Scientist: The target is a DUF4240 domain-containing protein from Neisseria: MNLRFAKMAQWYCEVLLLDDMSAIYILGGYMKILEEDWQCAVEFIYRILKCELADVWPHDILIKSNEYSYDGIEGYCKELANHNPINDTPLVWISPDITLTEKGKEFFSKYLIPGEQNTSQVDVNFYFIEKLKKIFDDYELSWDEQSVKFPINNQQS

The starting design is an 83-residue minibinder: MTKEQVKAVSQKHYKKFEKLVEEVDNPEAKKLIEKLLEEMPDDFEEFEKYSEKFKEILGDMIFENARLRVKFGEIEFILDLLS

Folding the sequences together gives this model.
């Protein structure tokens, strides 16, 4: 995990310890959002959901039953990858909240202090990052910046 | 933003502020937020106006309360993406 993304990932985890947040806020600490940030955000959100560290609220949004529902965690993350959050506010990024599970709260609070820092000023706890990557490995969702599960679909130029 | 996007964001943020006001133990702020939740707009310009109004009402509490800062930060971030 490169330093830029490690800072973003830790920042978002520290924010989530304070309260539930929309998916789009994972990008909220950057002065300038790059396309690679969108790609990494989708991959990170997918992993924290699948590894049971976080959930999507309201719970029924992952059941395809209304116009704001998505087809499971995979369907939700596919929509995140299909709707560009840079200079825009797509519903899939802003309507649902990401909320920590009890497992997520217990794990993040063990290593992180709840708070809001500037992302550029985040002092990365590499021990936390390595422990988080180990959880991903155990779920067969190892962090891989070269082989993404949800390629962003950026048709805008 | 569409009308649906504005409504979804507005309802989410006001619900989060309602929860926070209970934590801050300020009856006047609580009463004002309840009034604003009854008047919640469904257009972008009104949503932005409500966001600024929440900032004014809560004043220094936003500065000193990390949970409130984070919620307000989310609102400002979304609005900045549209500007």
């Amino acid at each position: 995990m490169n330093l830029r993304f490690a800072k973003m990932a830790q920042w978002y985890c520290e924010v989530l310890l304070l309260d539930d947040m929309s998916a789009i806020y994972i990008l909220g600490g950057y002065m300038k959002i790059l396309e690679e940030d969108w790609q990494c955000a989708v991959e990170f959100i997918y992993r924290i959901l699948k590894c049971e560290l976080a959930d999507v609220w309201p719970h029924d949004i992952l059941i395809k039953s209304n116009e704001y529902s998505y087809d499971g965690i995979e369907g939700y993350c596919k929509e995140l990858a299909n709707h560009n959050p840079i200079n825009d506010t797509p519903l899939v990024w802003i309507s649902p909240d990401i909320t920590l599970t009890e497992k997520g709260k217990e794990f993040f609070s063990k290593y992180l202090i709840p708070g809001e820092q500037n992302t550029s000023q985040v002092d990365v706890n590499f021990y936390f990052i390595e422990k988080l990557k180990k959880i991903f490995d155990d779920y067969e969702l190892s962090w891989d910046e070269q082989s993404v599960k949800f390629p962003i679909n950026n048709q805008q130029s | 933003m569409t009308k649906e996007q504005v409504k979804a964001v507005s309802q989410k943020h006001y619900k989060k502020f309602e929860k926070l006001v209970e934590e801050v133990d300020n009856p006047e702020a609580k009463k004002l937020i309840e009034k604003l939740l009854e008047e919640m707009p469904d257009d972008f310009e009104e949503f932005e106006k409500y966001s600024e109004k929440f900032k004014e009402i809560l004043g220094d509490m936003i500065f000193e309360n990390a949970r409130l800062r984070v919620k307000f930060g989310e609102i400002e971030f979304i609005l900045d993406l549209l500007s």

Where do they meet?

Colleague: Binder helices 1 and 5 face a target surface that mixes hydrophobic residues, including L18, M21, I24, Y25 and I94, with acidic D19 and D97. Every structure here, and every gain or loss in binding, is computed rather than measured.

Scientist: The first round is K71V, replacing a helix 5 lysine that forms a salt bridge with target D19. If built, would it beat the starting design?

Colleague: Most likely, yes, and it becomes the running best. Valine still rests against D19, and binder L81 gains contact with target N87. That salt bridge appears dispensable.

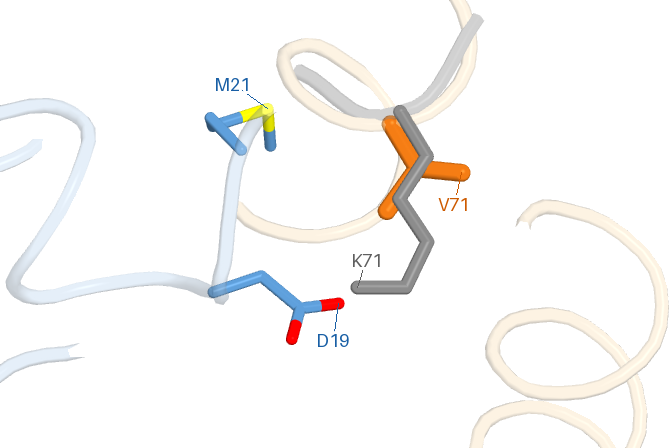
K71V beside target D19 and M21, with the old side chain gray, the new one orange and target residues blue. Dashes in these pictures mark polar contacts in a single prediction; the text counts only contacts that most of the models share.

Scientist: F72, in helix 5, has no lasting target contact. Assess whether F72I damages binding.

Colleague: It does; predicted binding suffers. Isoleucine also stays clear of the target, and binder L81 loses target N87. The ring may support the binder's own packing.

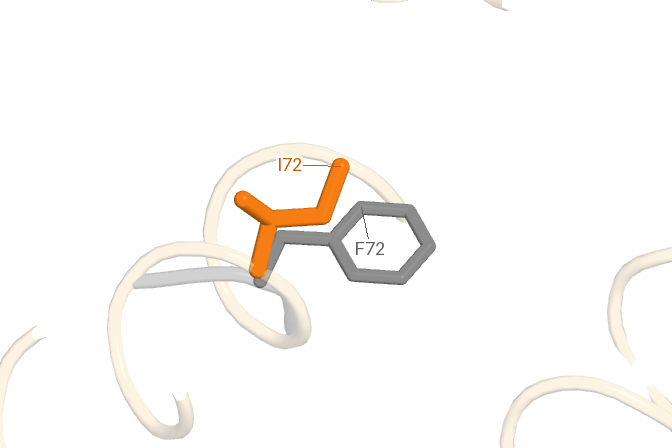
F72I, with no target residue close enough to draw.

Scientist: Binder E4 touches target Y68, V70 touches target V15, L18 and M21, and E74 hydrogen-bonds to target S22. Any benefit from E4H, V70L and E74P?

Colleague: None. They're a large predicted liability, with no reliable placement on the target. Proline may disrupt helix 5, but this round cannot separate the swaps.

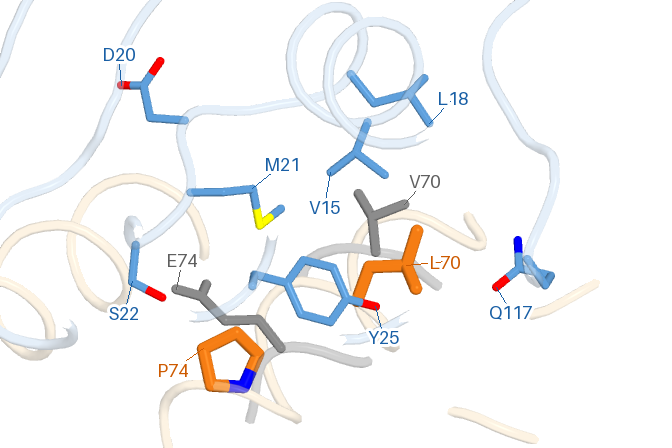
V70L and E74P overlaid on the earlier pose, near target L18, M21, S22 and Y25.

Scientist: I'm thinking about Q5E, A8K and R69S. Q5 hydrogen-bonds to the target's T89 backbone, while A8 and R69 touch target S95 and Q117. Worth it?

Colleague: Probably not; binding is predicted to fall sharply. The complex becomes too uncertain for contacts to tell us which charge change matters.

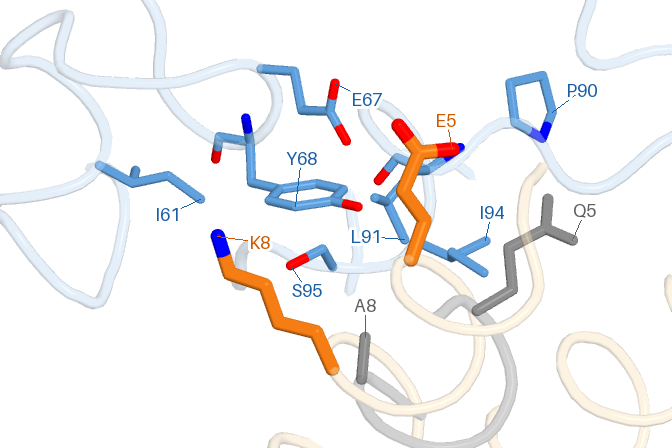
Q5E and A8K overlaid on the earlier pose, near target Y68, L91, I94 and S95.

Scientist: R67 lies against target D19, V70 against target V15, L18 and M21, and L82 against target T89. Do R67W, V70A and L82S weaken binding?

Colleague: No, they strengthen it in the prediction, and all three join the running best. Tryptophan covers target L18 and hydrogen-bonds to D19, alanine meets target E116, and serine only grazes T89. A broad ring with an NH donor plausibly suits that leucine-aspartate pair, though the gain belongs to the set.

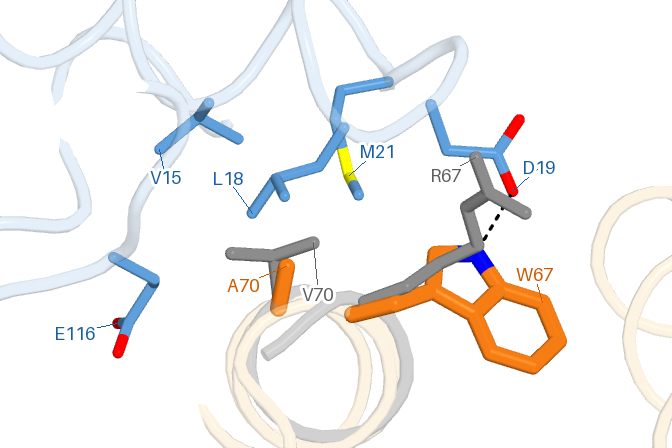
V70A and R67W with target V15, L18, D19, M21 and E116.

Scientist: K12, in helix 1, pairs with target D97. Would a K12F variant beat the running best?

Colleague: Probably not; it is predicted to fall far short, with no dependable binding mode. Phenylalanine cannot replace the salt bridge, which suggests the charge matters.

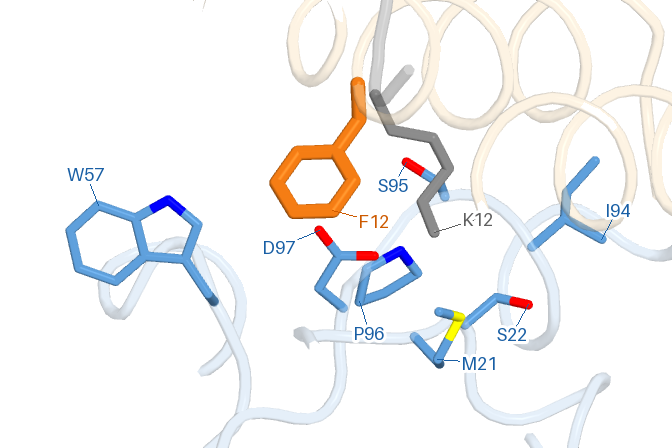
K12F overlaid on the earlier pose, near target I94, S95, P96 and D97.

Scientist: Q5 contacts target T89, L91 and I94, loop residue V24 has no regular target partner, and S82 grazes T89. Assess whether Q5E, V24A and S82L damage binding.

Colleague: They do; modelled binding suffers badly. No clear arrangement emerges, so the contacts cannot assign blame.

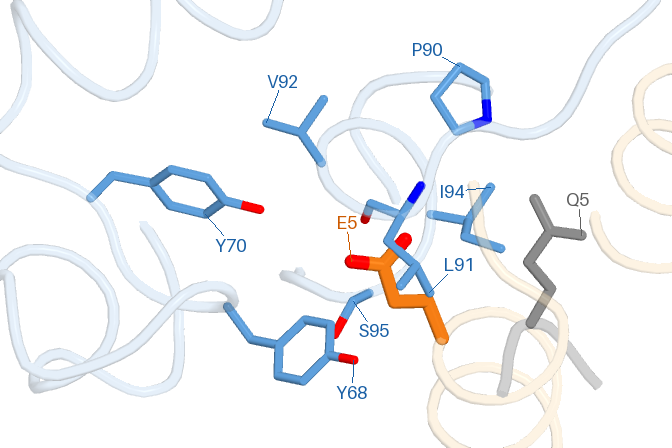
Q5E overlaid on the earlier pose, near target P90, L91 and I94.

Scientist: L81, near the end of helix 5, sits against target I24 and T89. Any benefit from L81F?

Colleague: None; it's a major predicted liability. The binder shifts, phenylalanine finds no lasting contact, and binder Q5 and A8 lose their packing against target I94 and S95. The ring is probably too bulky here.

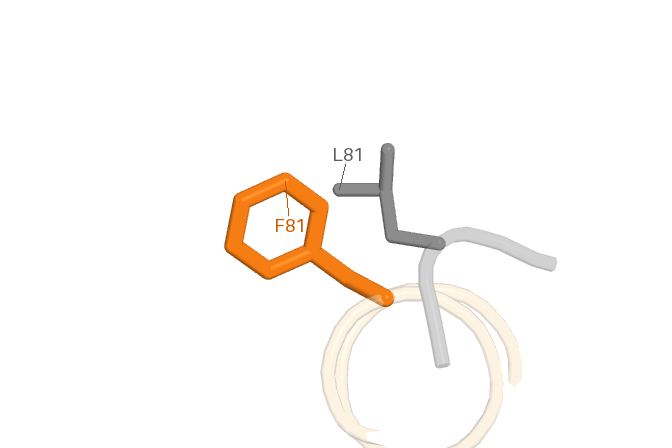
L81F with the old binder overlaid on the new pose and no target residue close enough to draw.

Scientist: A8 touches target S95, K15 brushes target W57, and E74 contacts target M21, S22 and Y25. Are A8N, K15R and E74D worth it?

Colleague: Probably not; predicted binding drops steeply, and the placement is unresolved. Aspartate may be too short to reach S22, although the other swaps could contribute.

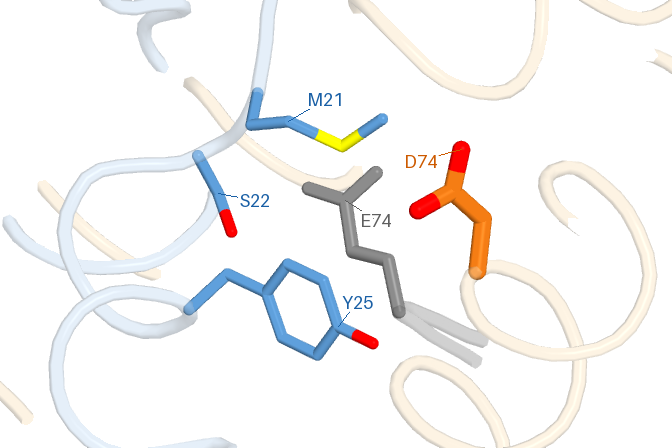
E74D overlaid on the earlier pose, near target M21, S22 and Y25.

Scientist: S82 hardly reaches target T89. Does S82Q weaken binding?

Colleague: Yes, greatly, by the prediction. Glutamine hydrogen-bonds to T89, but the binder shifts, and its K16 and K19 lose bonds to target D20 and D19, respectively. The local gain seems to cost more elsewhere.

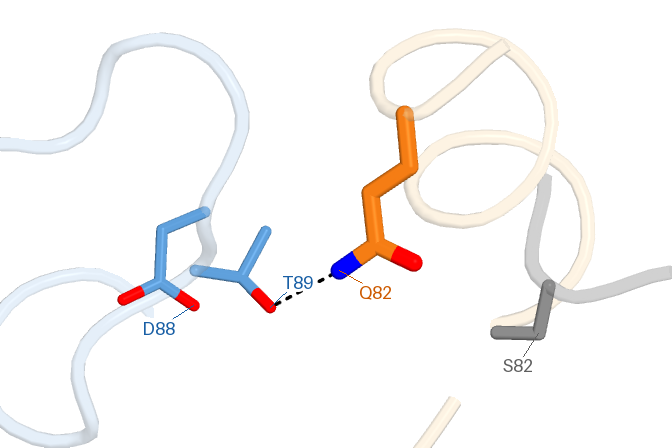
S82Q near target D88 and T89, with the old binder overlaid on the new pose.

Scientist: E74 lies against target M21 and Y25 and hydrogen-bonds to both the backbone and side chain of S22. Would E74T beat the running best?

Colleague: Probably not; expected binding is far weaker. The binder sits differently, with threonine just skimming target I24 and Y25. Glutamate's reach and hydrogen bonds apparently outweigh any repulsion from nearby target D97.

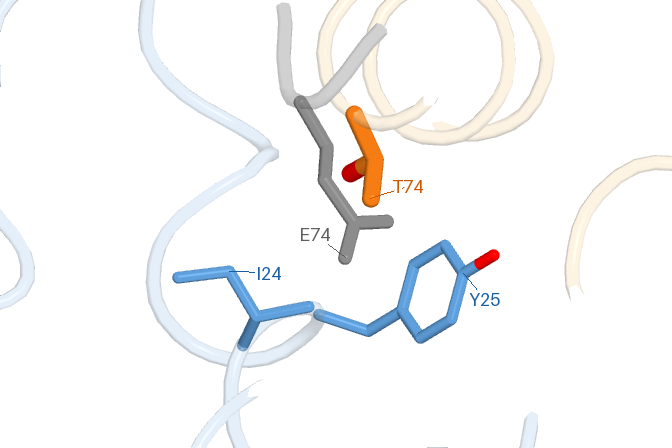
E74T near target I24 and Y25, with the old binder overlaid on the new pose.

Scientist: Binder K19, in helix 1, forms a salt bridge with target D19. Assess whether K19R damages binding.

Colleague: It doesn't; predicted binding improves, and the swap joins the running best. Arginine keeps the bridge, and binder K16 now pairs with D19 too. Arginine's broader charged group may let both share that aspartate.

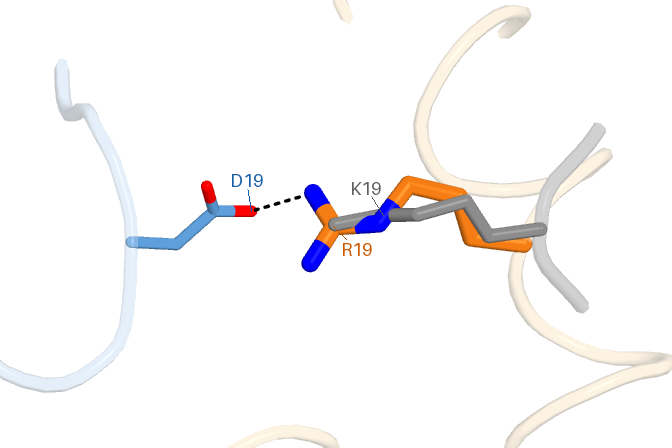
K19R beside target D19.

Scientist: A8 touches target S95, W67 covers target L18 and D19, and S82 grazes target T89. Any benefit from A8K, W67R and S82L?

Colleague: None; the computed loss is large. Lysine meets target Y68, arginine bonds to L18's backbone, and leucine touches T89. However, binder K12 loses a hydrogen bond to the target's P96 backbone and K16 loses D19, so helix 1 may be less well seated.

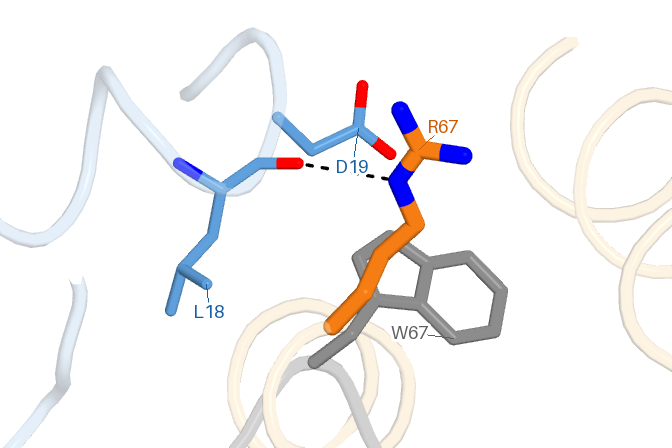
W67R beside target L18 and D19.

Scientist: Q5 contacts target T89, L91 and I94, H13 has no consistent target contact, and W67 covers target L18 and D19. Are Q5E, H13E and W67R worth it?

Colleague: Probably not; binding is predicted to fall a long way. Binder E5 loses the T89 backbone bond, E13 sits near negative target D97, and R67 pairs with D19 but leaves L18. Any of these could hurt.

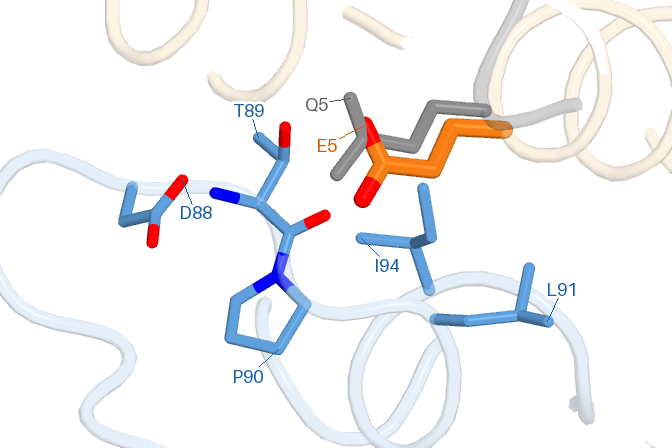
Q5E with target D88, T89, P90, L91 and I94.

Scientist: F44, in a binder loop, makes no sustained target contact. Does F44L weaken binding?

Colleague: Yes, it is predicted to. Leucine makes none either, though binder K12 loses its bond to target P96. The contacts don't explain that indirect effect.

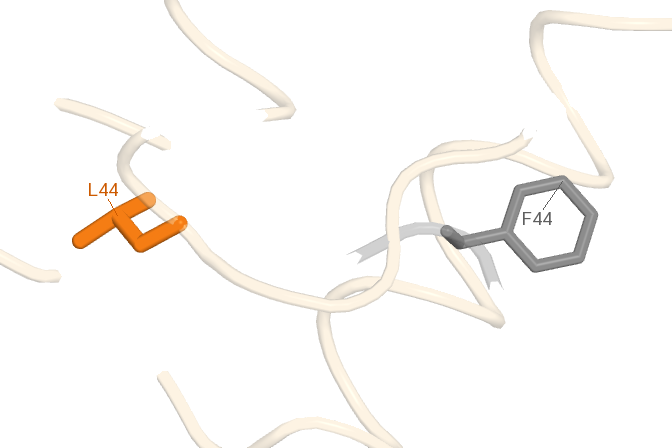
F44L with the old binder overlaid on the new pose and no target residue close enough to draw.

Scientist: S82 only brushes target T89. Would S82L alone beat the running best?

Colleague: Probably not; it is predicted to fall far short, with no trustworthy placement. Together with S82Q, this suggests the position now needs a small side chain, even though the starting design accommodates leucine.

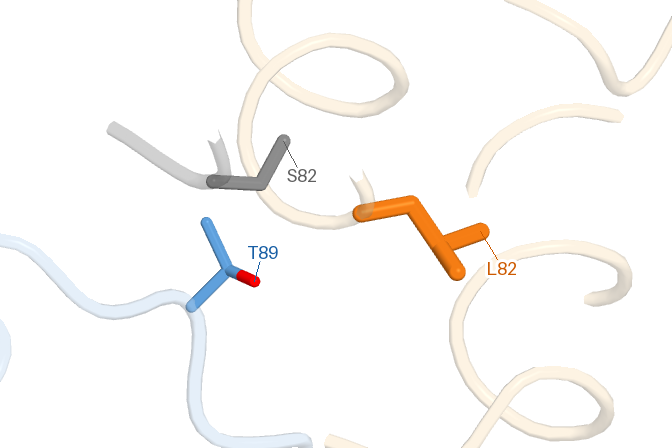
S82L overlaid on the earlier pose, near target T89.

Scientist: E74 bonds to target S22, F77 nestles among target I24, Y25, L27, G28 and I33, and L81 touches target I24 and T89. Assess whether E74V, F77M and L81M damage binding.

Colleague: They do; predicted binding suffers, and the binder sits differently. Valine meets I24 and Y25, while M77 moves to target N87, D88 and T89, which M81 merely skims. Losing the S22 bonds and the aromatic packing probably frees helix 5 to move.

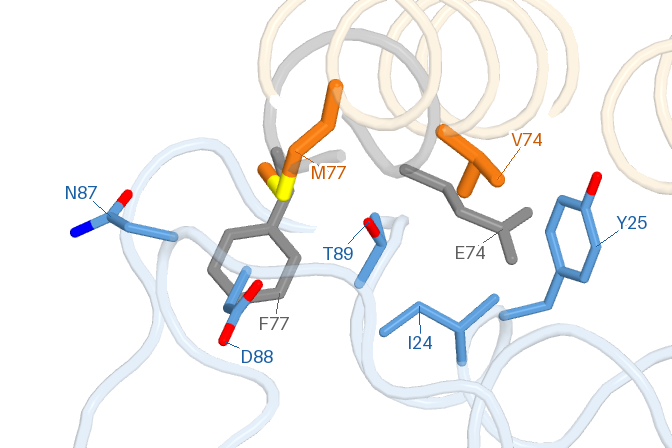
F77M and E74V near target I24, Y25, N87, D88 and T89, with the old binder overlaid on the new pose.

Scientist: Which design is best overall?

Colleague: The one carrying K19R, R67W, V70A, K71V and L82S, which has a confidently modelled interface and is predicted to bind far better than the start: MTKEQVKAVSQKHYKKFERLVEEVDNPEAKKLIEKLLEEMPDDFEEFEKYSEKFKEILGDMIFENAWLRAVFGEIEFILDLSS

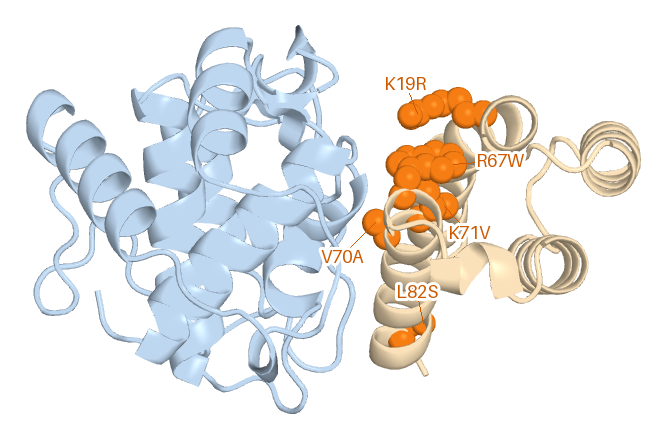
The final complex, with the target pale blue, the binder pale orange and changed side chains as orange spheres.

Scientist: What does this target want from a binder?

Colleague: On helix 1, the predictions favor positive side chains: K12 for target D97, and K16 and R19 for target D19. Glutamine at 5 and alanine at 8 look worth keeping, though they change only in combinations.

On helix 5, they favor glutamate at 74 for target S22, leucine at 81 against target I24, valine at 71 and a small serine at 82. Tryptophan at 67, alanine at 70 and phenylalanine at 77 have support only from grouped swaps.

They argue against removing K12's charge, shortening E74, enlarging 81 or 82, or replacing F44 and F72, which seem to matter without holding the target directly.